Student: The target is the bacterial ribonuclease VapC.

Target sequence: MMTNCLIDTSSWIEALRADGDPKVRSRVSALMNEGKACLCDMVLLELWNGARGDREKKGLKRLEQGLLLLNTDNDVWDMAKELALTCRSKGVTVPTTDLLVFACAARHRVDIEHSDEHFELIRQAIK

Starting minibinder: DKSRFVLLFALLLDAAASQKGGSKEEILEAMKRLYEDFAEDADEEELKQMKESYEKKKKRVEAQ

Co-folded model of the target and the binder:
């Protein structure tokens, strides 16, 4: 059984940039081809925040319709709050959005595909 | 250089072609609708690139 994978905004941006890292695009493409790619509410919000014009918005609606959406329920919020306290206690400063994305992946027991060092900082803080 | 629009199409095409639970005919129909939807807004070069991706992926699905 192959594990689903939450694709963070950082990897979407890199995969969708013409001069982006081809290794990241290859990883994202593989996840899409394997039916393992997931979204969460925070990632979707960040993609919408960066969308310009009707064409990009149309594409995001298609993305939202095509992938499993991992729900940001109360347990995800509770986990994110605990992650924030743990990171602060270890002197680790990361964006709260990354804490929420990390918590969502952990709550739903999926991997994270990312191009953002903050996720590795979180991972180390909770070891 | 491929535009963000073409790159997004290619990724969504990958997802549509891999969708679970669909018959071959349903998968091909979903891929066609996706292509037509994106083609509506594509410029000439984008359309060429998207058509190449679409036909290649369509052939792979048809061969399964």
């Amino acid at each position: 059984m192959m594990t689903n994978c939450l694709i963070d905004t950082s990897s979407w941006i890199e995969a969708l940039r013409a001069d982006g890292d081809p290794k990241v695009r290859s990883r994202v493409s593989a996840l899409m081809n394997e039916g393992k790619a997931c979204l969460c509410d925070m990632v979707l919000l960040e993609l919408w925040n960066g969308a310009r014009g009707d064409r990009e918005k149309k594409g995001l609606k298609r993305l939202e319709q095509g992938l499993l959406l991992l729900n940001t329920d109360n347990d995800v919020w509770d986990m994110a709050k605990e992650l924030a306290l743990t990171c602060r206690s270890k002197g680790v400063t990361v964006p709260t959005t990354d804490l929420l994305v990390f918590a969502c992946a952990a709550r739903h027991r999926v991997d994270i595909e990312h191009s953002d060092e903050h996720f590795e900082l979180i991972r180390q803080a909770i070891k | 250089d491929k535009s963000r629009f073409v790159l997004l199409f290619a990724l969504l095409l990958d997802a549509a072609a891999s969708q679970k639970g669909g018959s071959k005919e349903e998968i091909l129909e979903a891929m066609k609708r996706l292509y037509e939807d994106f083609a509506e807004d594509a410029d000439e070069e984008e359309l060429k690139q998207m058509k190449e991706s679409y036909e290649k992926k369509k052939k792979r699905v048809e061969a399964q």

All structures and binding effects here come from a computer model, not from measurement.

The first round edits the binder with K2->I/L7->Y. K2, in a loop, grazes target A18, while L7, in helix 1, rests on target L16 and R25. What happens?

Tutor: The pair comes out behind in the prediction, so the starting design remains the template, our best so far. I2 still only grazes A18, and Y7 adds A18 to the leucine's contacts. These contacts don't explain the setback.

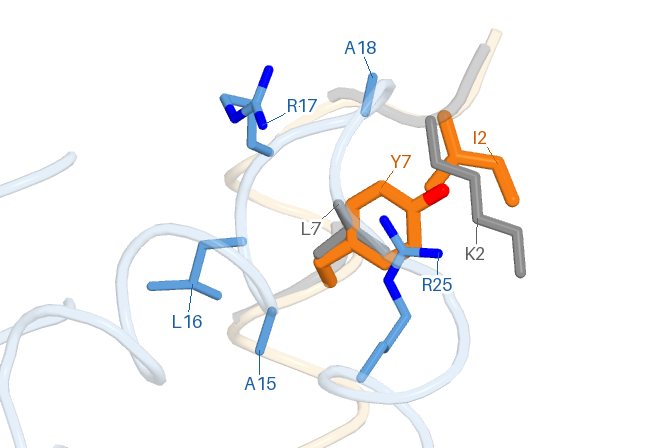
K2->I/L7->Y near target L16, A18 and R25, with old side chains gray, new ones orange and target residues blue. Dashes in these pictures mark polar contacts in a single prediction; the description keeps to bonds found in a majority of the models.

Student: What about F5->I/E46->D? F5, in helix 1, lies against target R55, and E46, in helix 3, forms a salt bridge with that arginine.

Tutor: This is computed to be unfavorable. I5 touches target R55 and E56, and D46 keeps the bridge, but binder D41 loses its backbone hydrogen bond to R55. Either edit might disturb the fit there.

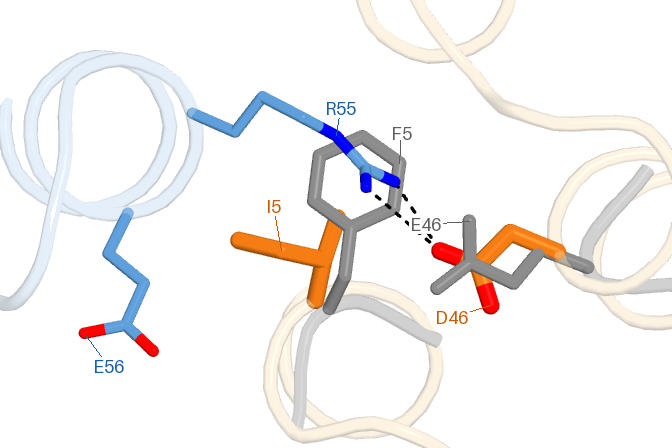
F5->I/E46->D beside target R55 and E56.

Student: And L12->N? This helix 1 leucine sits against target R62 and L63.

Tutor: It comes out ahead in the prediction and becomes the template. N12 retains both contacts and adds hydrogen bonds to the target backbone at G59 and L63. Binder R4 also gains a salt bridge with target E56. A compact amide may suit this spot by reaching the backbone without crowding it.

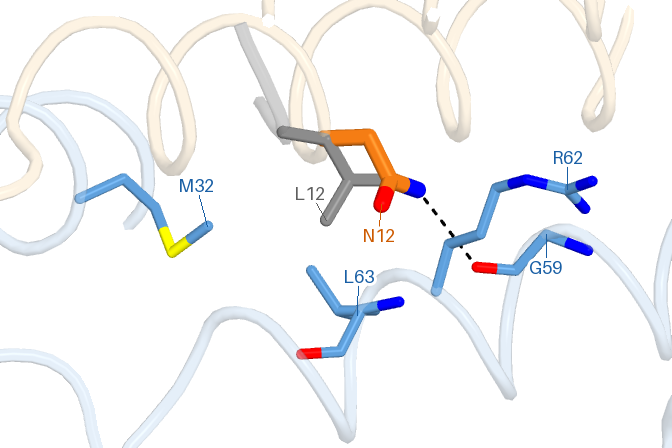
L12->N among target M32, G59, R62 and L63.

Student: Next is N12->Q/D41->N. N12 makes those backbone bonds. D41, in helix 2, pairs with the charge of target K58 and hydrogen-bonds through its own backbone to target R55.

Tutor: That design is far less likely to bind, by the model. Q12 preserves the asparagine's contacts, whereas N41 still touches R55 but loses both the bridge and the hydrogen bond. Removing the negative charge is a plausible cause, though the longer glutamine may contribute.

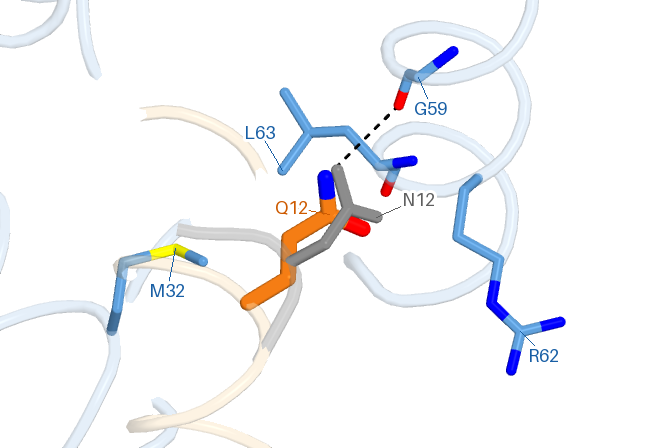
N12->Q near target G59, R62 and L63.

Student: How does N12->R/K57->H fare? N12 bonds to target G59 and L63, and K57, in helix 3, hydrogen-bonds to target N33.

Tutor: It is far inferior by the score. The model cannot place the binder reliably, so there are no new contacts to interpret. A long, positive arginine beside target R62 could be repelled, but the two edits aren't separated.

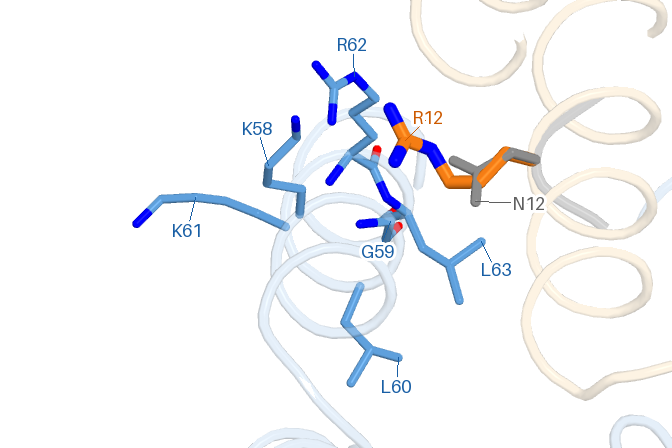
N12->R laid onto the earlier design's pose, near target K58, G59, R62 and L63.

Student: What if N12->I alone replaces the amide that bonds to the target backbone?

Tutor: The prediction is about level, and the template keeps N12. I12 touches target R62 and L63 without the hydrogen bonds, so those appear dispensable, and shape may matter more. The contacts don't explain why isoleucine matches asparagine when leucine does not.

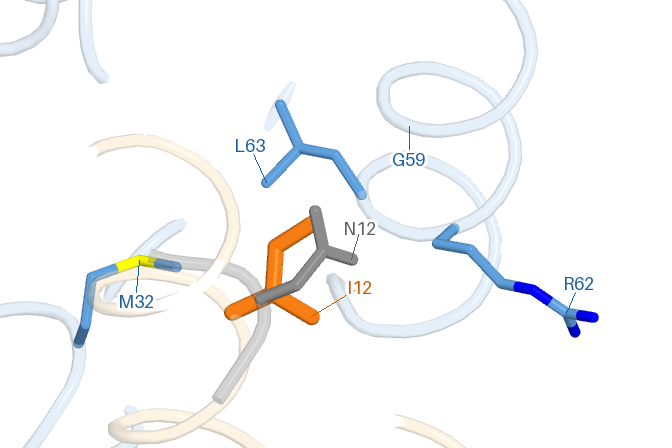
N12->I beside target G59, R62 and L63.

Student: Now take E46->D by itself, at the glutamate that bridges to target R55.

Tutor: It falls behind in the prediction. D46 still forms the salt bridge, so charge alone seems insufficient. Glutamate's extra methylene may let it meet the arginine with better geometry.

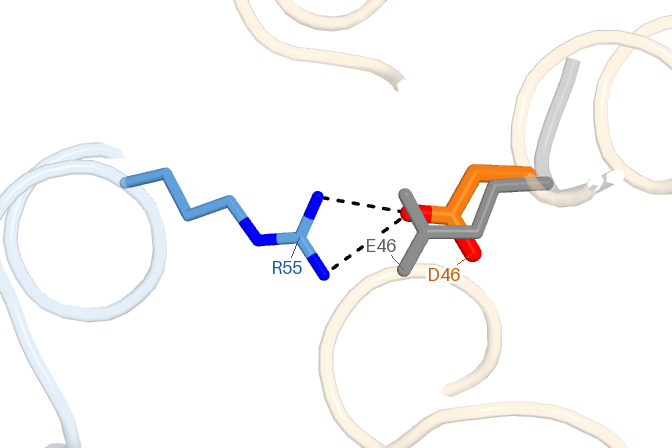
E46->D with target R55.

Student: The next round is N12->F/A15->D. N12 lies against target R62 and L63, while A15, also in helix 1, only brushes target M32, G66 and L67.

Tutor: The pair is computed to be strongly unfavorable. F12 adds target M32 but loses the backbone bonds, and D15 makes only faint contact with target M32 and N33. The ring may be too bulky, and the carboxylate finds no positive partner on the target.

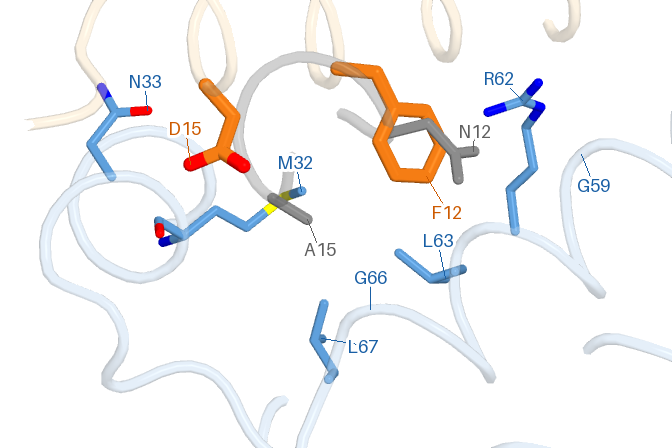
N12->F/A15->D among target M32, N33, R62 and L63.

Student: And N12->W/A15->V, replacing the same backbone-bonding asparagine and lightly touching alanine?

Tutor: By the model, binding is much less likely. W12 meets target M32, L63 and G66, giving up R62 and the hydrogen bonds. V15 touches target M32 and N33, and its backbone bonds to N33. Binder R4 also loses its bridge to target E56, suggesting that the added bulk shifts helix 1.

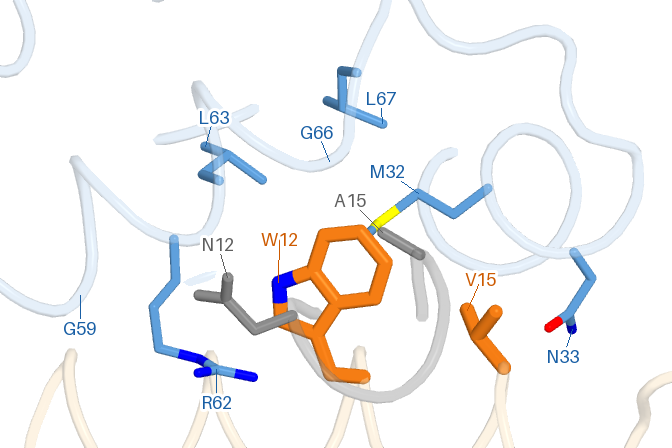
N12->W/A15->V near target M32, N33, L63 and G66.

Student: What does N12->F do alone, in place of the amide bonded to target G59 and L63?

Tutor: It comes out far behind in the prediction. F12 contacts target M32, R62 and L63, with neither hydrogen bond. Isoleucine lacks those bonds at no evident cost, so the ring's size is the likelier problem.

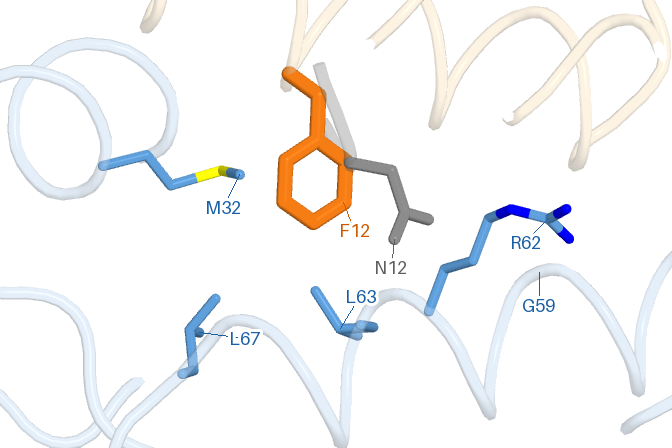
N12->F beside target M32, R62 and L63.

Student: Consider L7->W/L8->Y, both in helix 1. In the template, L7 touches target L16 and R17, and L8 touches target L16, E56 and G59.

Tutor: The result is inferior by the score. W7 covers target L16, A18 and R25, while Y8 adds target L60 and L63 to the leucine's contacts. The rings reach more of the surface but may fit it less well, and either could be responsible.

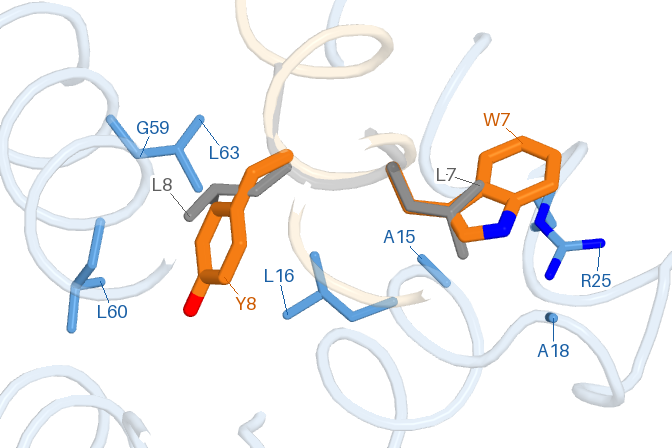
L7->W/L8->Y among target L16, A18, R25, L60 and L63.

Student: How about F5->E, where the ring lies against target R55?

Tutor: That edit is computed to be unfavorable. E5 stays against R55, forms a salt bridge with it and hydrogen-bonds to the backbone of target E56. Those gains perhaps fail to repay the cost of stripping water from a carboxylate and losing the ring's broad face.

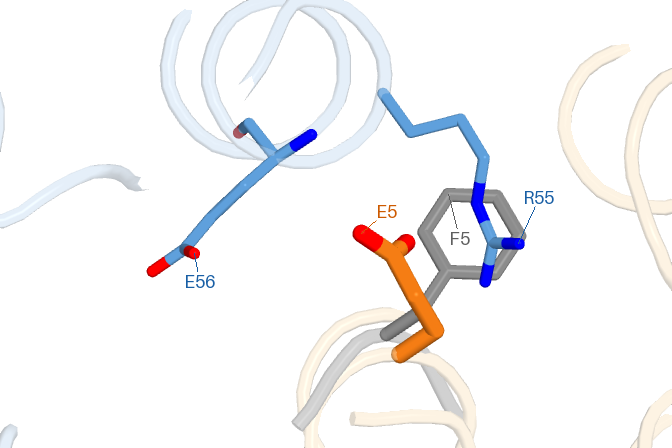
F5->E with target R55 and E56.

Student: And F5->Q, which replaces that ring on target R55 with a neutral amide?

Tutor: It too is less likely to bind, by the model, although Q5 still touches R55. With both charged and neutral replacements trailing, the likely advantage is an aromatic surface against the arginine.

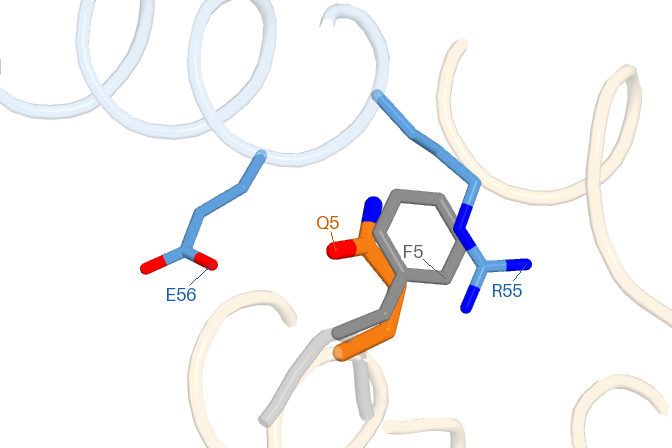
F5->Q beside target R55 and E56.

Student: Then comes N12->W alone, at the asparagine nestled against target G59, R62 and L63.

Tutor: The prediction puts it far behind. W12 loses those partners and touches target M32, G66 and L67 instead. The indole apparently cannot fit where asparagine sits, consistent with the phenylalanine result.

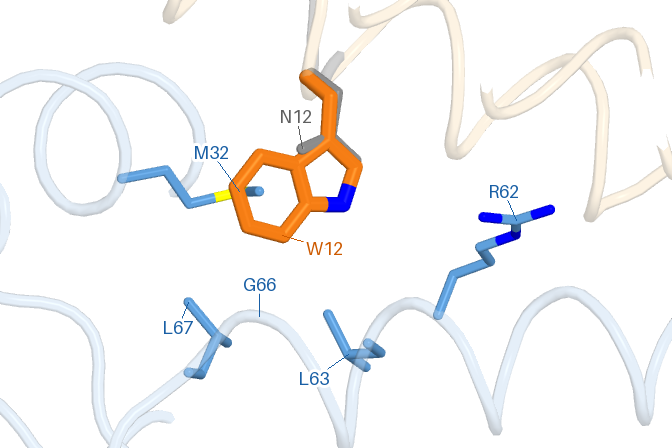
N12->W with the old binder laid onto the new pose, near target M32, G66 and L67.

Student: What of F5->M/K57->Y? F5 rests on target R55, and K57 hydrogen-bonds to target N33.

Tutor: Together they are far inferior by the score. M5 touches target R55 and E56, while Y57 loses the N33 bond and merely skims target S29. Binder N12 also loses its bond to target G59. Losing the ring at position 5 may contribute, but neither edit is isolated.

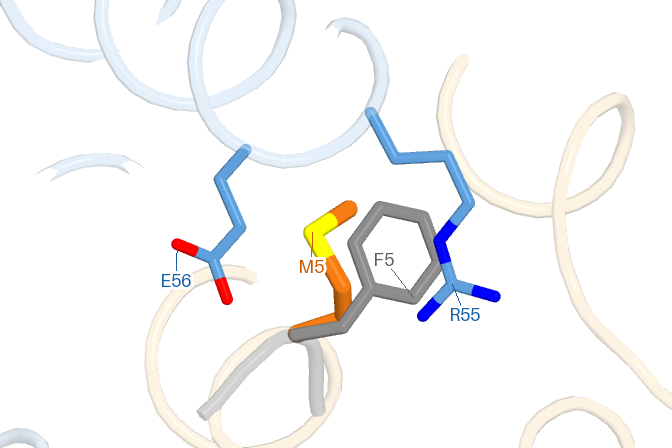
F5->M near target R55 and E56.

Student: This round is L7->R/D14->Q. L7 touches target L16 and R17. D14, also in helix 1, hydrogen-bonds to target S29 and lies against target M32 and N33.

Tutor: The pair is computed to be favorable, and both edits join N12 in the template. R7 keeps the L16 contact, though it sits near the like charge of target R25. Q14 retains the aspartate's contacts, and binder S18 gains a hydrogen bond to the backbone of N33. Arginine's hydrocarbon stem may stand in for leucine, and a neutral amide may be easier to bury beside M32, but neither edit can take the credit alone.

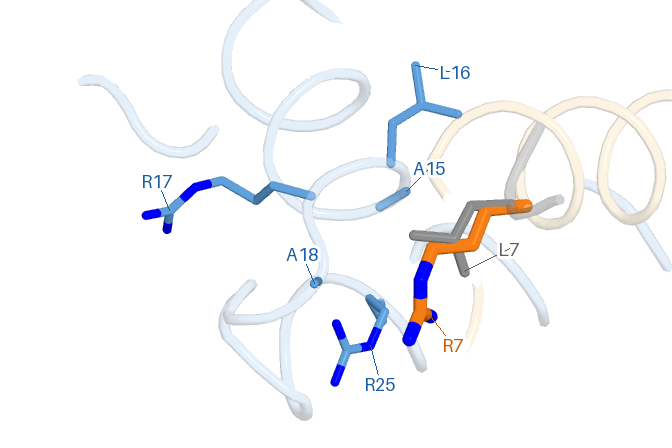
L7->R among target L16, R17 and R25.

Student: What happens with L8->F? The leucine contacts target L16, E56 and G59.

Tutor: It comes out behind the new template in the prediction. F8 keeps those partners and adds target L60. As may be true of tyrosine here, a rigid ring could hinder a close approach to the target helix at G59.

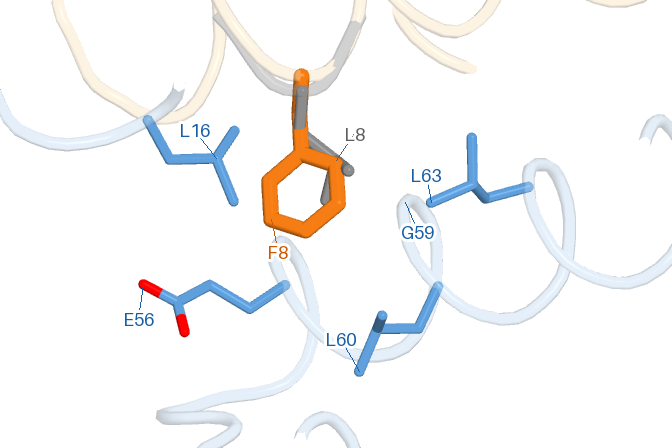
L8->F near target L16, E56, G59 and L60.

Student: And K57->Q, at the lysine that hydrogen-bonds to target N33?

Tutor: The prediction is essentially unchanged, so K57 stays. Q57 hardly reaches N33, but binder Q14 gains hydrogen bonds to N33 and the backbone of target S29, which may compensate.

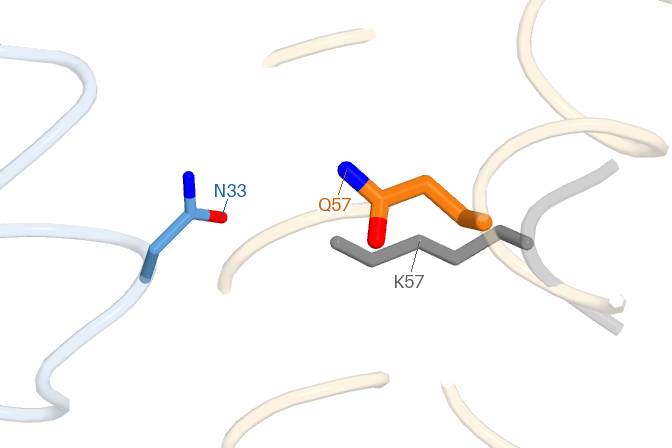
K57->Q with target N33.

Student: Which design is best overall?

Tutor: The template carrying L12->N/L7->R/D14->Q. It is far superior to the start by the score, and its interface is predicted with confidence.

Final sequence: DKSRFVRLFALNLQAAASQKGGSKEEILEAMKRLYEDFAEDADEEELKQMKESYEKKKKRVEAQ

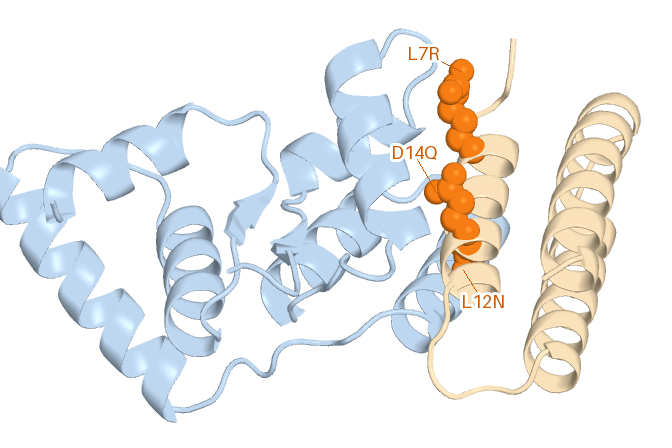
The whole final complex, with the target pale blue, the binder pale orange and the side chains from L7->R/L12->N/D14->Q as orange spheres.

Student: So what does this target want from a binder?

Tutor: The predictions favor a helix 1 with moderately sized hydrophobic side chains at its center: L8 against target L16 and G59, and L11 against target W12, L16 and M32. Position 5 does best as phenylalanine on target R55. Position 12 suits asparagine, which bonds to the target backbone, or isoleucine about equally. R7 and Q14 are favored as a pair, with Q14 and S18 hydrogen-bonding around target S29, M32 and N33.

On the other helices, acidic side chains meet the target's positive patch: binder D37 pairs with R62, binder E40 and D41 with K58, and binder E46 with R55. Binder K57 bonds to target N33, though glutamine serves about as well there.

The predictions argue against large rings at position 12 above all, and also against a ring at 8, glutamate or glutamine at 5, and a shorter acid at 46. Neutralizing D41 and placing arginine at 12 look risky, though each appears only alongside another edit. Overall, they favor side chains that fit the available space over those that simply touch more of the target.